# Changes to a nanobody directed at a Streptomyces carrier domain-containing protein

The target is a carrier domain-containing protein from Streptomyces, possibly a single domain of it: MNPPPKQNQAALAPHLQERLHRLLDREFEWNGTVTEEDDRPLLNLPGVDSLGLLRAMTCIQKEFSVAFSDEELFDLRTVGDLRALLAAKAGSGP

The starting nanobody (VHH), numbered sequentially rather than by an antibody scheme, is: DVQLVESGGGLVQPGGSLRLSCAASESIPSSDLMAWYRQGPGEQRELVAVISGGRLNAYADSVKGRFTISRDNAKNMVYLLMSNLRPEDTAVYYCNRLDEEPWGQGTQVTVSS

Structure prediction before any mutation:
């Protein structure tokens, strides 16, 4: 029997998750209309393309005073991946 | 502060190729996304390509498949290889950290028959 893939993602603190949402909503001009489910691919979010996503990562680094390595950026695929990465860099508590 | 100097521009015929270089005065942290921009005559500056610490890149739709951004961290260089050039690619090209100031002098690319 094969175990399921490990899907453990560190939870991003609620106040940081709200800040991340506001940043993305502003960058992509969603006007509060987008659902950010963890398994949703980042490139499937409205108005997001590869250029825009890399620009947003720069904004996130500045907003949260964090730095992402090349490997970390390379591995990002979903909203959940981004939340987990930010949690690791900026913390998951309160 | 890191100084960035663009070079490699010139006059080229349609269909031609050029490689632009961006020399940094010191190493550029891998967390800094590097970009090429261009500004055509009478136009606003536009983002053309972005590269992360060396593995991720992205391009404006107008240049996809024709331009390749690359980065040599050991030499503190960023490159833009431009192929199959068209007259609309005529512009001054600038290198910078993504969304940062100030701008260098840029390097002129002119595509004309």
């Amino acid at each position: 029997m094969n175990p399921p893939p490990k899907q453990n993602q560190a939870a991003l603190a609620p106040h940081l998750q709200e800040r991340l949402h506001r940043l993305l909503d502003r960058e992509f001009e969603w006007n509060g209309t987008v659902t950010e489910e963890d398994d949703r691919p980042l490139l499937n979010l409205p108005g997001v393309d590869s250029l825009g996503l890399l620009r947003a990562m720069t904004c996130i680094q500045k907003e949260f005073s964090v730095a992402f390595s090349d490997e970390e950026l390379f591995d990002l695929r979903t909203v959940g991946d981004l939340r987990a990465l930010l949690a690791a860099k900026a913390g998951s508590g309160p | 502060d890191v100084q960035l100097v663009e070079s490699g521009g010139g006059l080229v015929q349609p269909g031609g190729s050029l490689r632009l270089s961006c020399a940094a005065s010191e190493s550029i942290p891998s967390s800094d996304l590097m970009a090429w921009y261009r500004q055509g005559p009478g136009e606003q500056r536009e983002l053309v390509a972005v590269i992360s610490g060396g593995r991720l890149n992205a391009y404006a739709d107008s240049v996809k498949g024709r331009f390749t951004i690359s980065r040599d961290n050991a030499k503190n260089m960023v490159y833009l290889l431009m192929s199959n050039l068209r007259p609309e690619d005529t512009a001054v090209y600038y290198c910078n950290r993504l969304d940062e100031e100030p701008w260098g002098q840029g390097t002129q690319v002119t595509v004309s028959s």

All structures are computed rather than measured, as is every verdict on whether a change strengthens, weakens or maintains binding.

## N57->P

The change N57->P in CDR2 is predicted to destabilize the complex severely. The original asparagine only grazes target L54, yet with proline the nanobody can no longer be placed reliably on the target. So slight a contact cannot explain this. Proline restricts the backbone and lacks an amide hydrogen, so it may distort this part of CDR2. The starting sequence remains the working design.

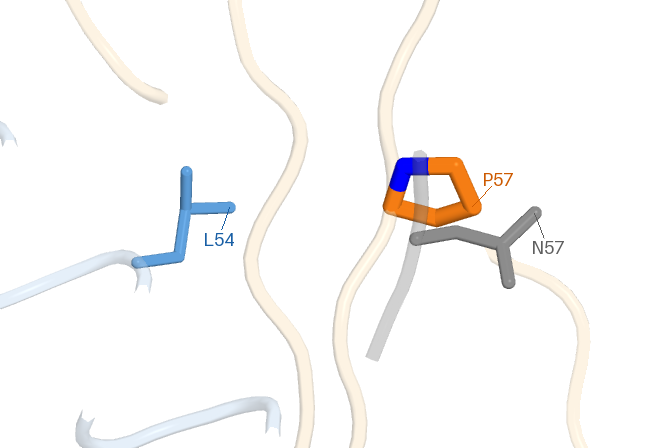
Binder change N57->P near target L54, with the old side chain in gray, the new one in orange and target residues in blue. Throughout, dashed lines are the polar contacts of just the one model drawn; only those that persist from model to model count as bonds in the text.

## S31->T and L33->F

Made together in CDR1, S31->T and L33->F are predicted to stabilize the complex. Threonine does what serine did, hydrogen bonding to target Q61 through the backbone and resting against target A67. Phenylalanine keeps the leucine's contact with target L54 and also reaches target L73. In CDR2, binder L56 gains contact with target D70, while binder G53 loses its backbone hydrogen bond to that residue.

The larger ring plausibly covers more hydrophobic surface, although this mutant alone cannot apportion the credit. Both changes enter the working design.

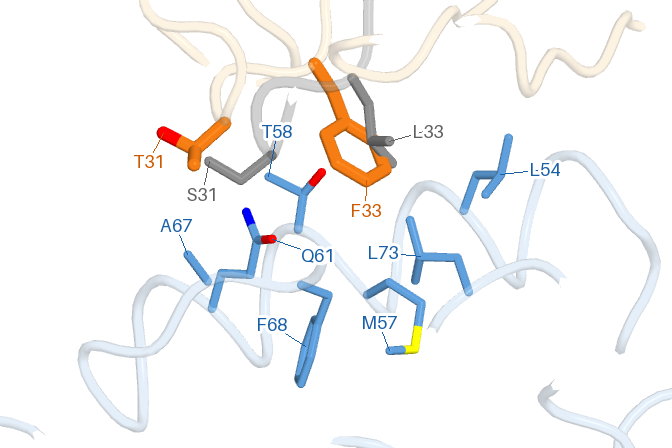
Binder changes S31->T and L33->F with target L54, M57, T58, Q61, A67, F68 and L73.

## R55->G

With R55->G in CDR2, the mutant ranks worse. The binder's arginine makes a backbone hydrogen bond to target D70, which glycine only brushes. Binder L56 also loses its contacts with target D70 and F74, and binder L98 its contact with the target's own R55. A backbone bond does not directly need a side chain, so the likely cause is that flexible glycine loosens the loop. Arginine is retained.

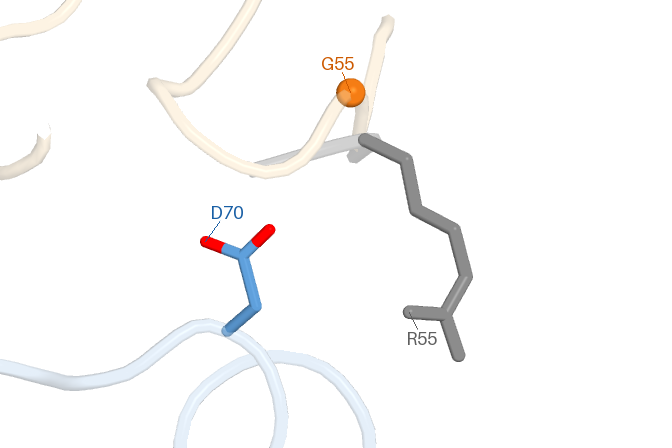
Binder change R55->G beside target D70.

## N57->R

Introducing N57->R is predicted to be harmless but brings no gain. Arginine, like asparagine, lies at the fringe of target L54, and binder L56 gives up its contact with target D70 at no evident cost. Tolerance of a long, charged side chain supports the idea that proline's effect here arises in the backbone. The working design keeps N57.

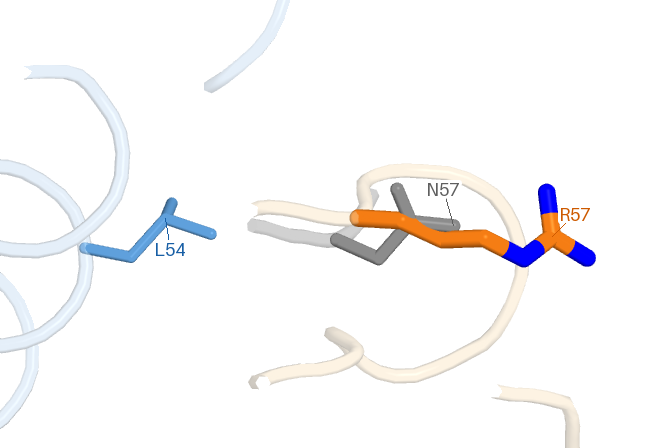
Binder change N57->R near target L54.

## L56->M

The CDR2 mutant L56->M ranks level with the working design. Leucine lies against target D70, L73 and F74, whereas methionine retains only F74. The contacts do not explain why this loss costs nothing, though a flexible hydrophobic chain may still cover the site adequately. Leucine stays.

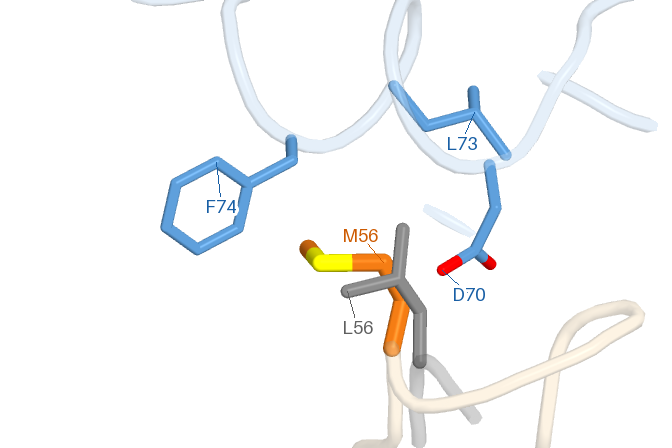
Binder change L56->M with target D70, L73 and F74.

## D99->G

In CDR3, D99->G leaves the predicted stability essentially unchanged. Aspartate rests against target R55 and forms a salt bridge with it; glycine does neither and merely skims target K62. The ion pair appears dispensable, perhaps because its attraction is offset by the cost of drawing charged groups away from water. The change is not adopted.

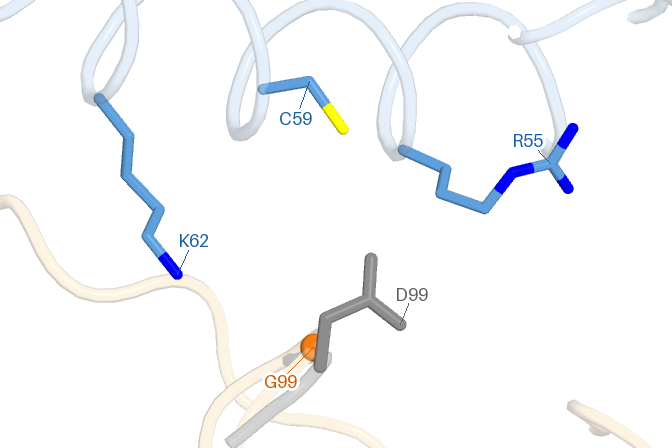
Binder change D99->G with target R55, C59 and K62.

## T31->E and L56->F

Combining T31->E with L56->F is predicted to be harmful. Glutamate gives up both the backbone hydrogen bond to target Q61 and the close contact with target A67. Phenylalanine at 56 meets the same target residues as leucine (D70, L73 and F74), and binder F33 gains contact with target M57.

The visible loss is at position 31, where a long, charged side chain may sit poorly beside a small nonpolar alanine. An awkward fit of the ring at 56 cannot be excluded, however. Neither change is kept.

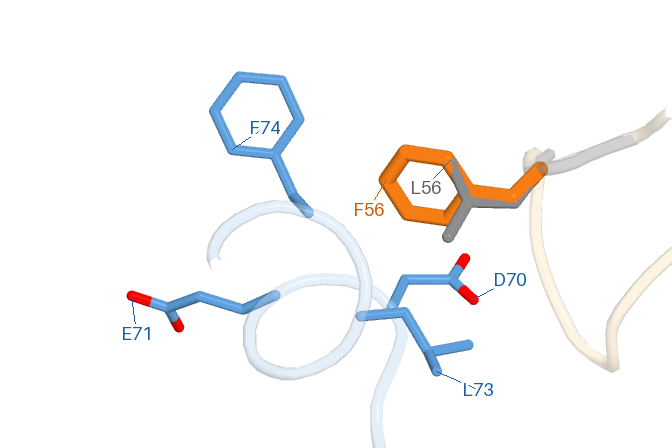
Binder change L56->F with target D70, E71, L73 and F74.

## L56->I

The mutant carrying L56->I ranks better. Isoleucine preserves the contacts with target D70 and F74 and, in this model, exchanges target L73 for L54. Since the isomers are equal in size and similar in hydrophobicity, the gain presumably comes from shape. Branching next to the backbone may direct bulk toward target L54 and steady the local conformation. I56 joins the working design.

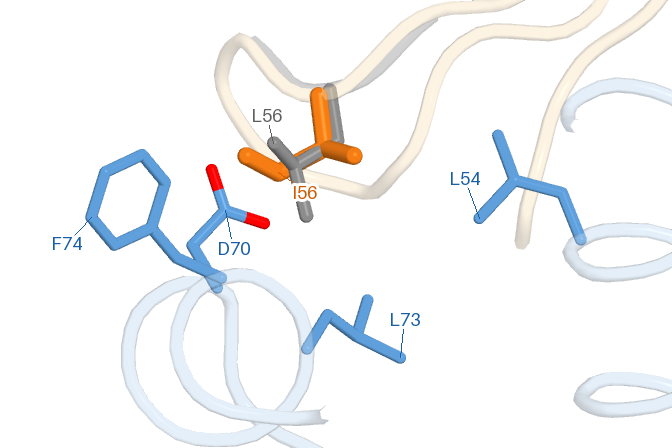
Binder change L56->I with target L54, D70, L73 and F74.

## F33->L

The reversion F33->L is predicted to destabilize the complex. Phenylalanine spans target L54 and L73, but leucine reaches only L54. Binder T31 also loses its backbone hydrogen bond to target Q61, and binder A58 its contact with target L54.

This mutant isolates position 33 and shows that the ring is favored in the present background, probably because it both fills hydrophobic space and helps seat CDR1. F33 is retained.

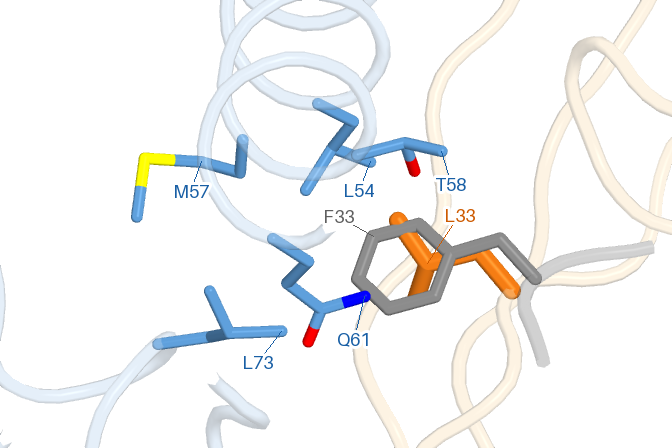
Binder change F33->L with target L54, M57, T58, Q61 and L73.

## T31->P and D99->G

The pair T31->P and D99->G is predicted to be neutral. Proline maintains the backbone hydrogen bond to target Q61 and the contact with target A67. Glycine again forfeits the salt bridge to target R55 and only skims target K62.

As D99->G alone was also neutral, proline seems to be tolerated at 31. Serine, threonine and proline are all compact and make the same contacts, suggesting that size matters more here than a hydroxyl group. The working design is unaltered.

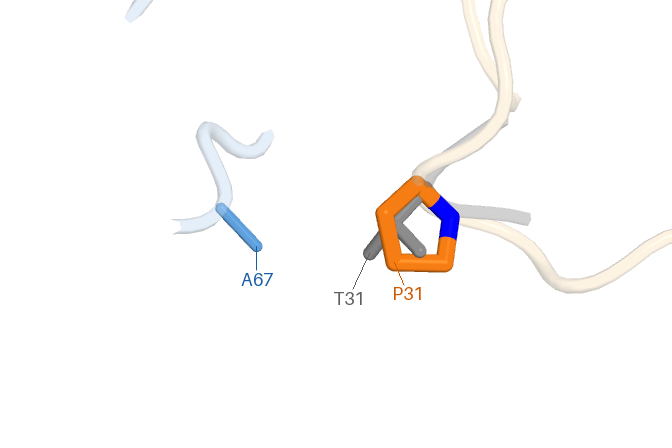
Binder change T31->P beside target A67.

## G54->N

Making G54->N in CDR2 has no appreciable effect on the ranking. Both residues form a backbone hydrogen bond to target D70, and the added amide side chain finds no partner of its own. The position evidently has room for more than glycine, but the change is not carried forward.

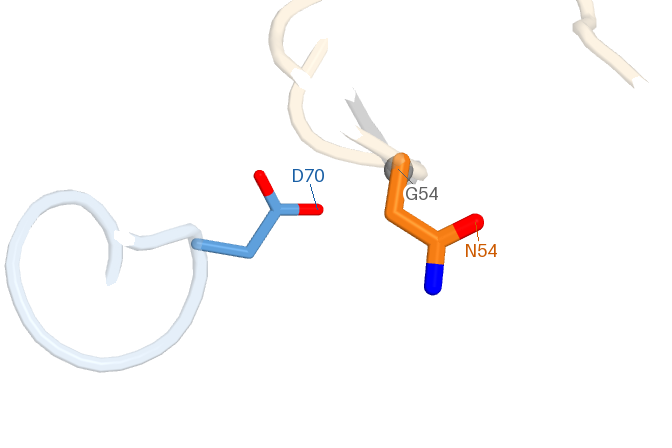
Binder change G54->N beside target D70.

## Y59->G and E100->I

Together, Y59->G at the end of CDR2 and E100->I in CDR3 are predicted to be very harmful. In the working design, the tyrosine has only a glancing contact with target L51, and the glutamate forms a salt bridge with target K62. The mutant yields no trustworthy binding arrangement, so its contacts cannot be assessed.

Removing the aromatic ring may undermine the nanobody's own structure, and isoleucine cannot pair with a lysine's charge. Their contributions are not separable here, and both changes are discarded.

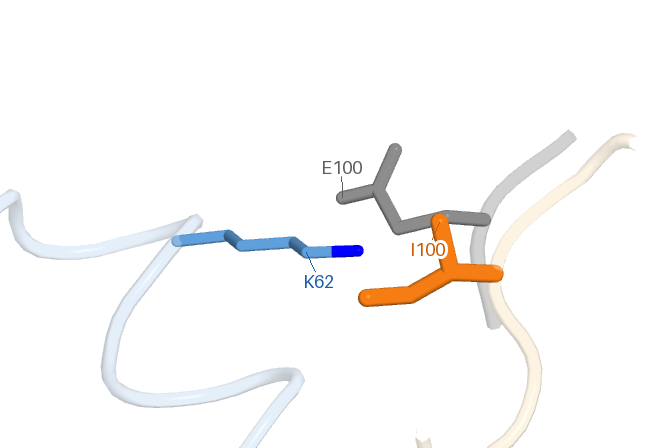
Binder change E100->I near target K62.

## L98->P

The CDR3 change L98->P is predicted to be helpful. Leucine contacts target R55 and T58, while proline keeps only T58. Binder F33, however, now also reaches target M57 and Q61. Binder D99 comes close to target E27, a normally unfavorable meeting of like charges.

The benefit therefore seems indirect: proline may stiffen the short CDR3 and let F33 settle more fully against the target helix. P98 becomes part of the working design.

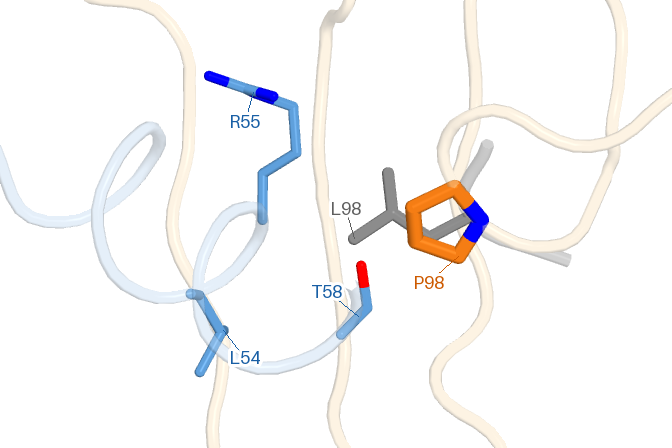
Binder change L98->P with target L54, R55 and T58.

## S52->G and G54->R

With S52->G and G54->R in CDR2, the mutant ranks worse. Serine hydrogen bonds to target D70, and glycine loses that bond. Position 54, only marginally in contact with D70 in the present working design, makes a backbone hydrogen bond to it as arginine, and binder G53 gains one too.

These backbone bonds apparently do not compensate. Because position 54 tolerated asparagine, loss of the serine hydroxyl is the likelier cause, though arginine has not been tested alone. Neither change is adopted.

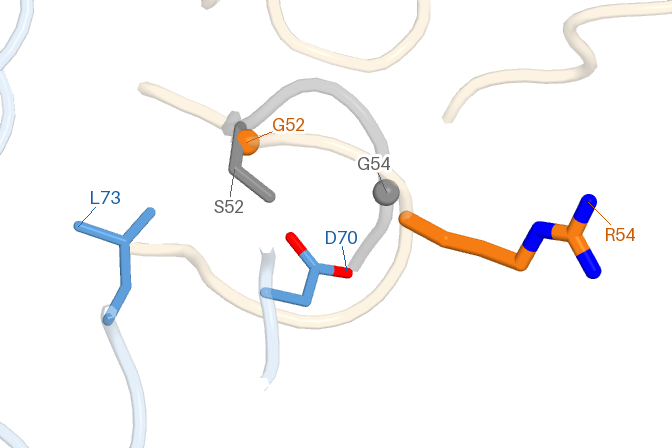
Binder changes S52->G and G54->R with target D70 and L73.

## E100->D

Shortening the side chain through E100->D is predicted to be harmless. Glutamate reaches target K62 to form a salt bridge, whereas aspartate makes no persistent contact with the target. This bridge thus seems to contribute little, and its loss alone is unlikely to explain the outcome of Y59->G with E100->I. E100 stays.

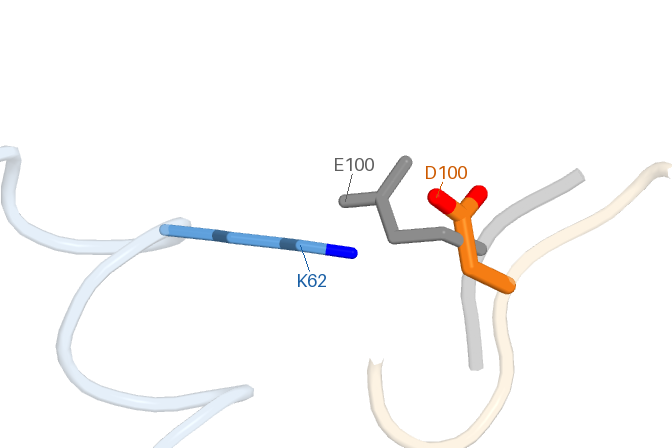
Binder change E100->D near target K62.

## I56->P and P98->M

The combination of I56->P and P98->M is predicted to destabilize the complex greatly. In the working design, isoleucine now touches target L54, D70, L73 and F74; proline loses L54 and F74. Methionine at 98 keeps target T58 and adds a contact with target R55 and a backbone hydrogen bond to target K62. Binder E100 comes to rest against K62, while binder D99 loses both its packing with target R55 and its proximity to target E27.

The new CDR3 contacts do not rescue the mutant. Proline at 56 probably covers less hydrophobic surface and strains CDR2, but the helpful P98 is removed at the same time, so both changes may contribute. Neither is kept.

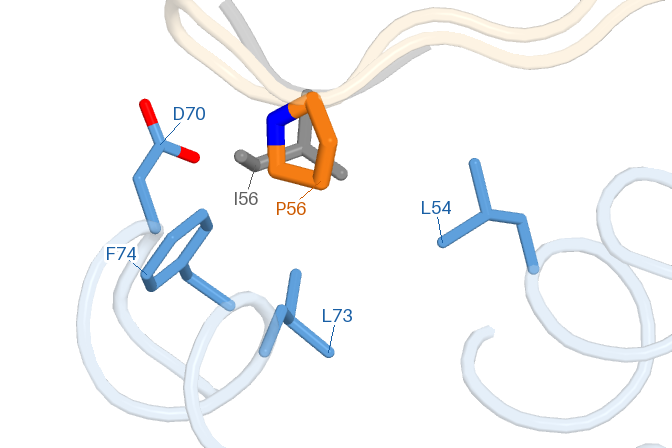
Binder change I56->P with target L54, D70, L73 and F74.

## V50->G

The change V50->G at the base of CDR2 ranks worse. Valine nestles against target L51 and L54, which glycine scarcely reaches, and binder I56 also loses contact with L54. Deleting the side chain probably leaves a gap in the hydrophobic center of the interface. Valine is retained.

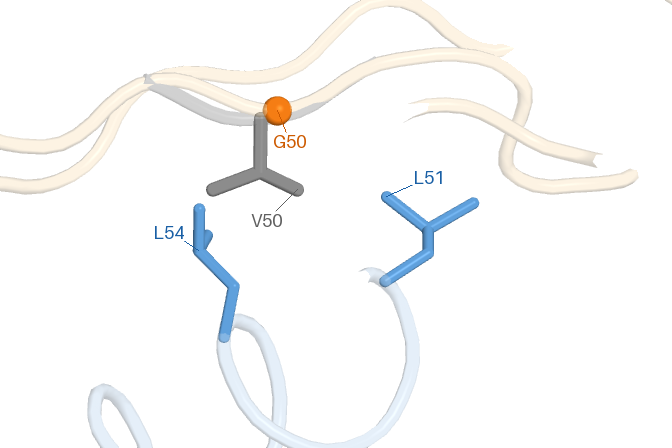
Binder change V50->G with target L51 and L54.

## The resulting design

The best design overall carries S31->T, L33->F, L56->I and L98->P. It ranks far better than the starting nanobody, and its interface is predicted with confidence.

Its sequence is: DVQLVESGGGLVQPGGSLRLSCAASESIPSTDFMAWYRQGPGEQRELVAVISGGRINAYADSVKGRFTISRDNAKNMVYLLMSNLRPEDTAVYYCNRPDEEPWGQGTQVTVSS

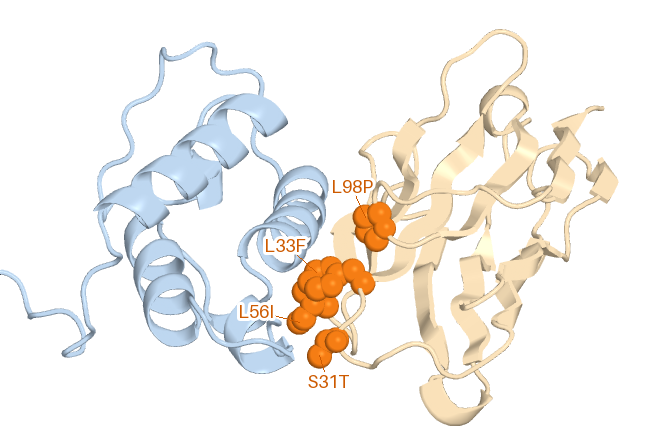
The whole final complex, with the target in pale blue, the binder in pale orange and side chains that differ from the start as orange spheres.

## What the target wants from a binder

The predictions favor close hydrophobic coverage of the helical surface formed by target L51, L54, M57, L73 and F74. On the binder, this means an aromatic ring at 33, a nonpolar side chain such as valine at 50, and isoleucine in preference to leucine or methionine at 56. Binder L47 and A58 also contact target L51, but were not varied. Proline is favored over leucine at 98, against target T58.

The favored polar contacts are hydrogen bonds to target D70 from binder S52 and the backbone of binder R55, and a backbone bond to target Q61 from a compact residue at 31. The salt bridges from binder D99 and E100 appear individually dispensable, and binder positions 54 and 57 accept some polar replacements without gain.

The predictions argue against proline at binder position 57 and glycine at 50 or 55. With less certainty, because each was tested only in a pair, they also disfavor glutamate at 31, proline at 56, and glycine at 52 or 59.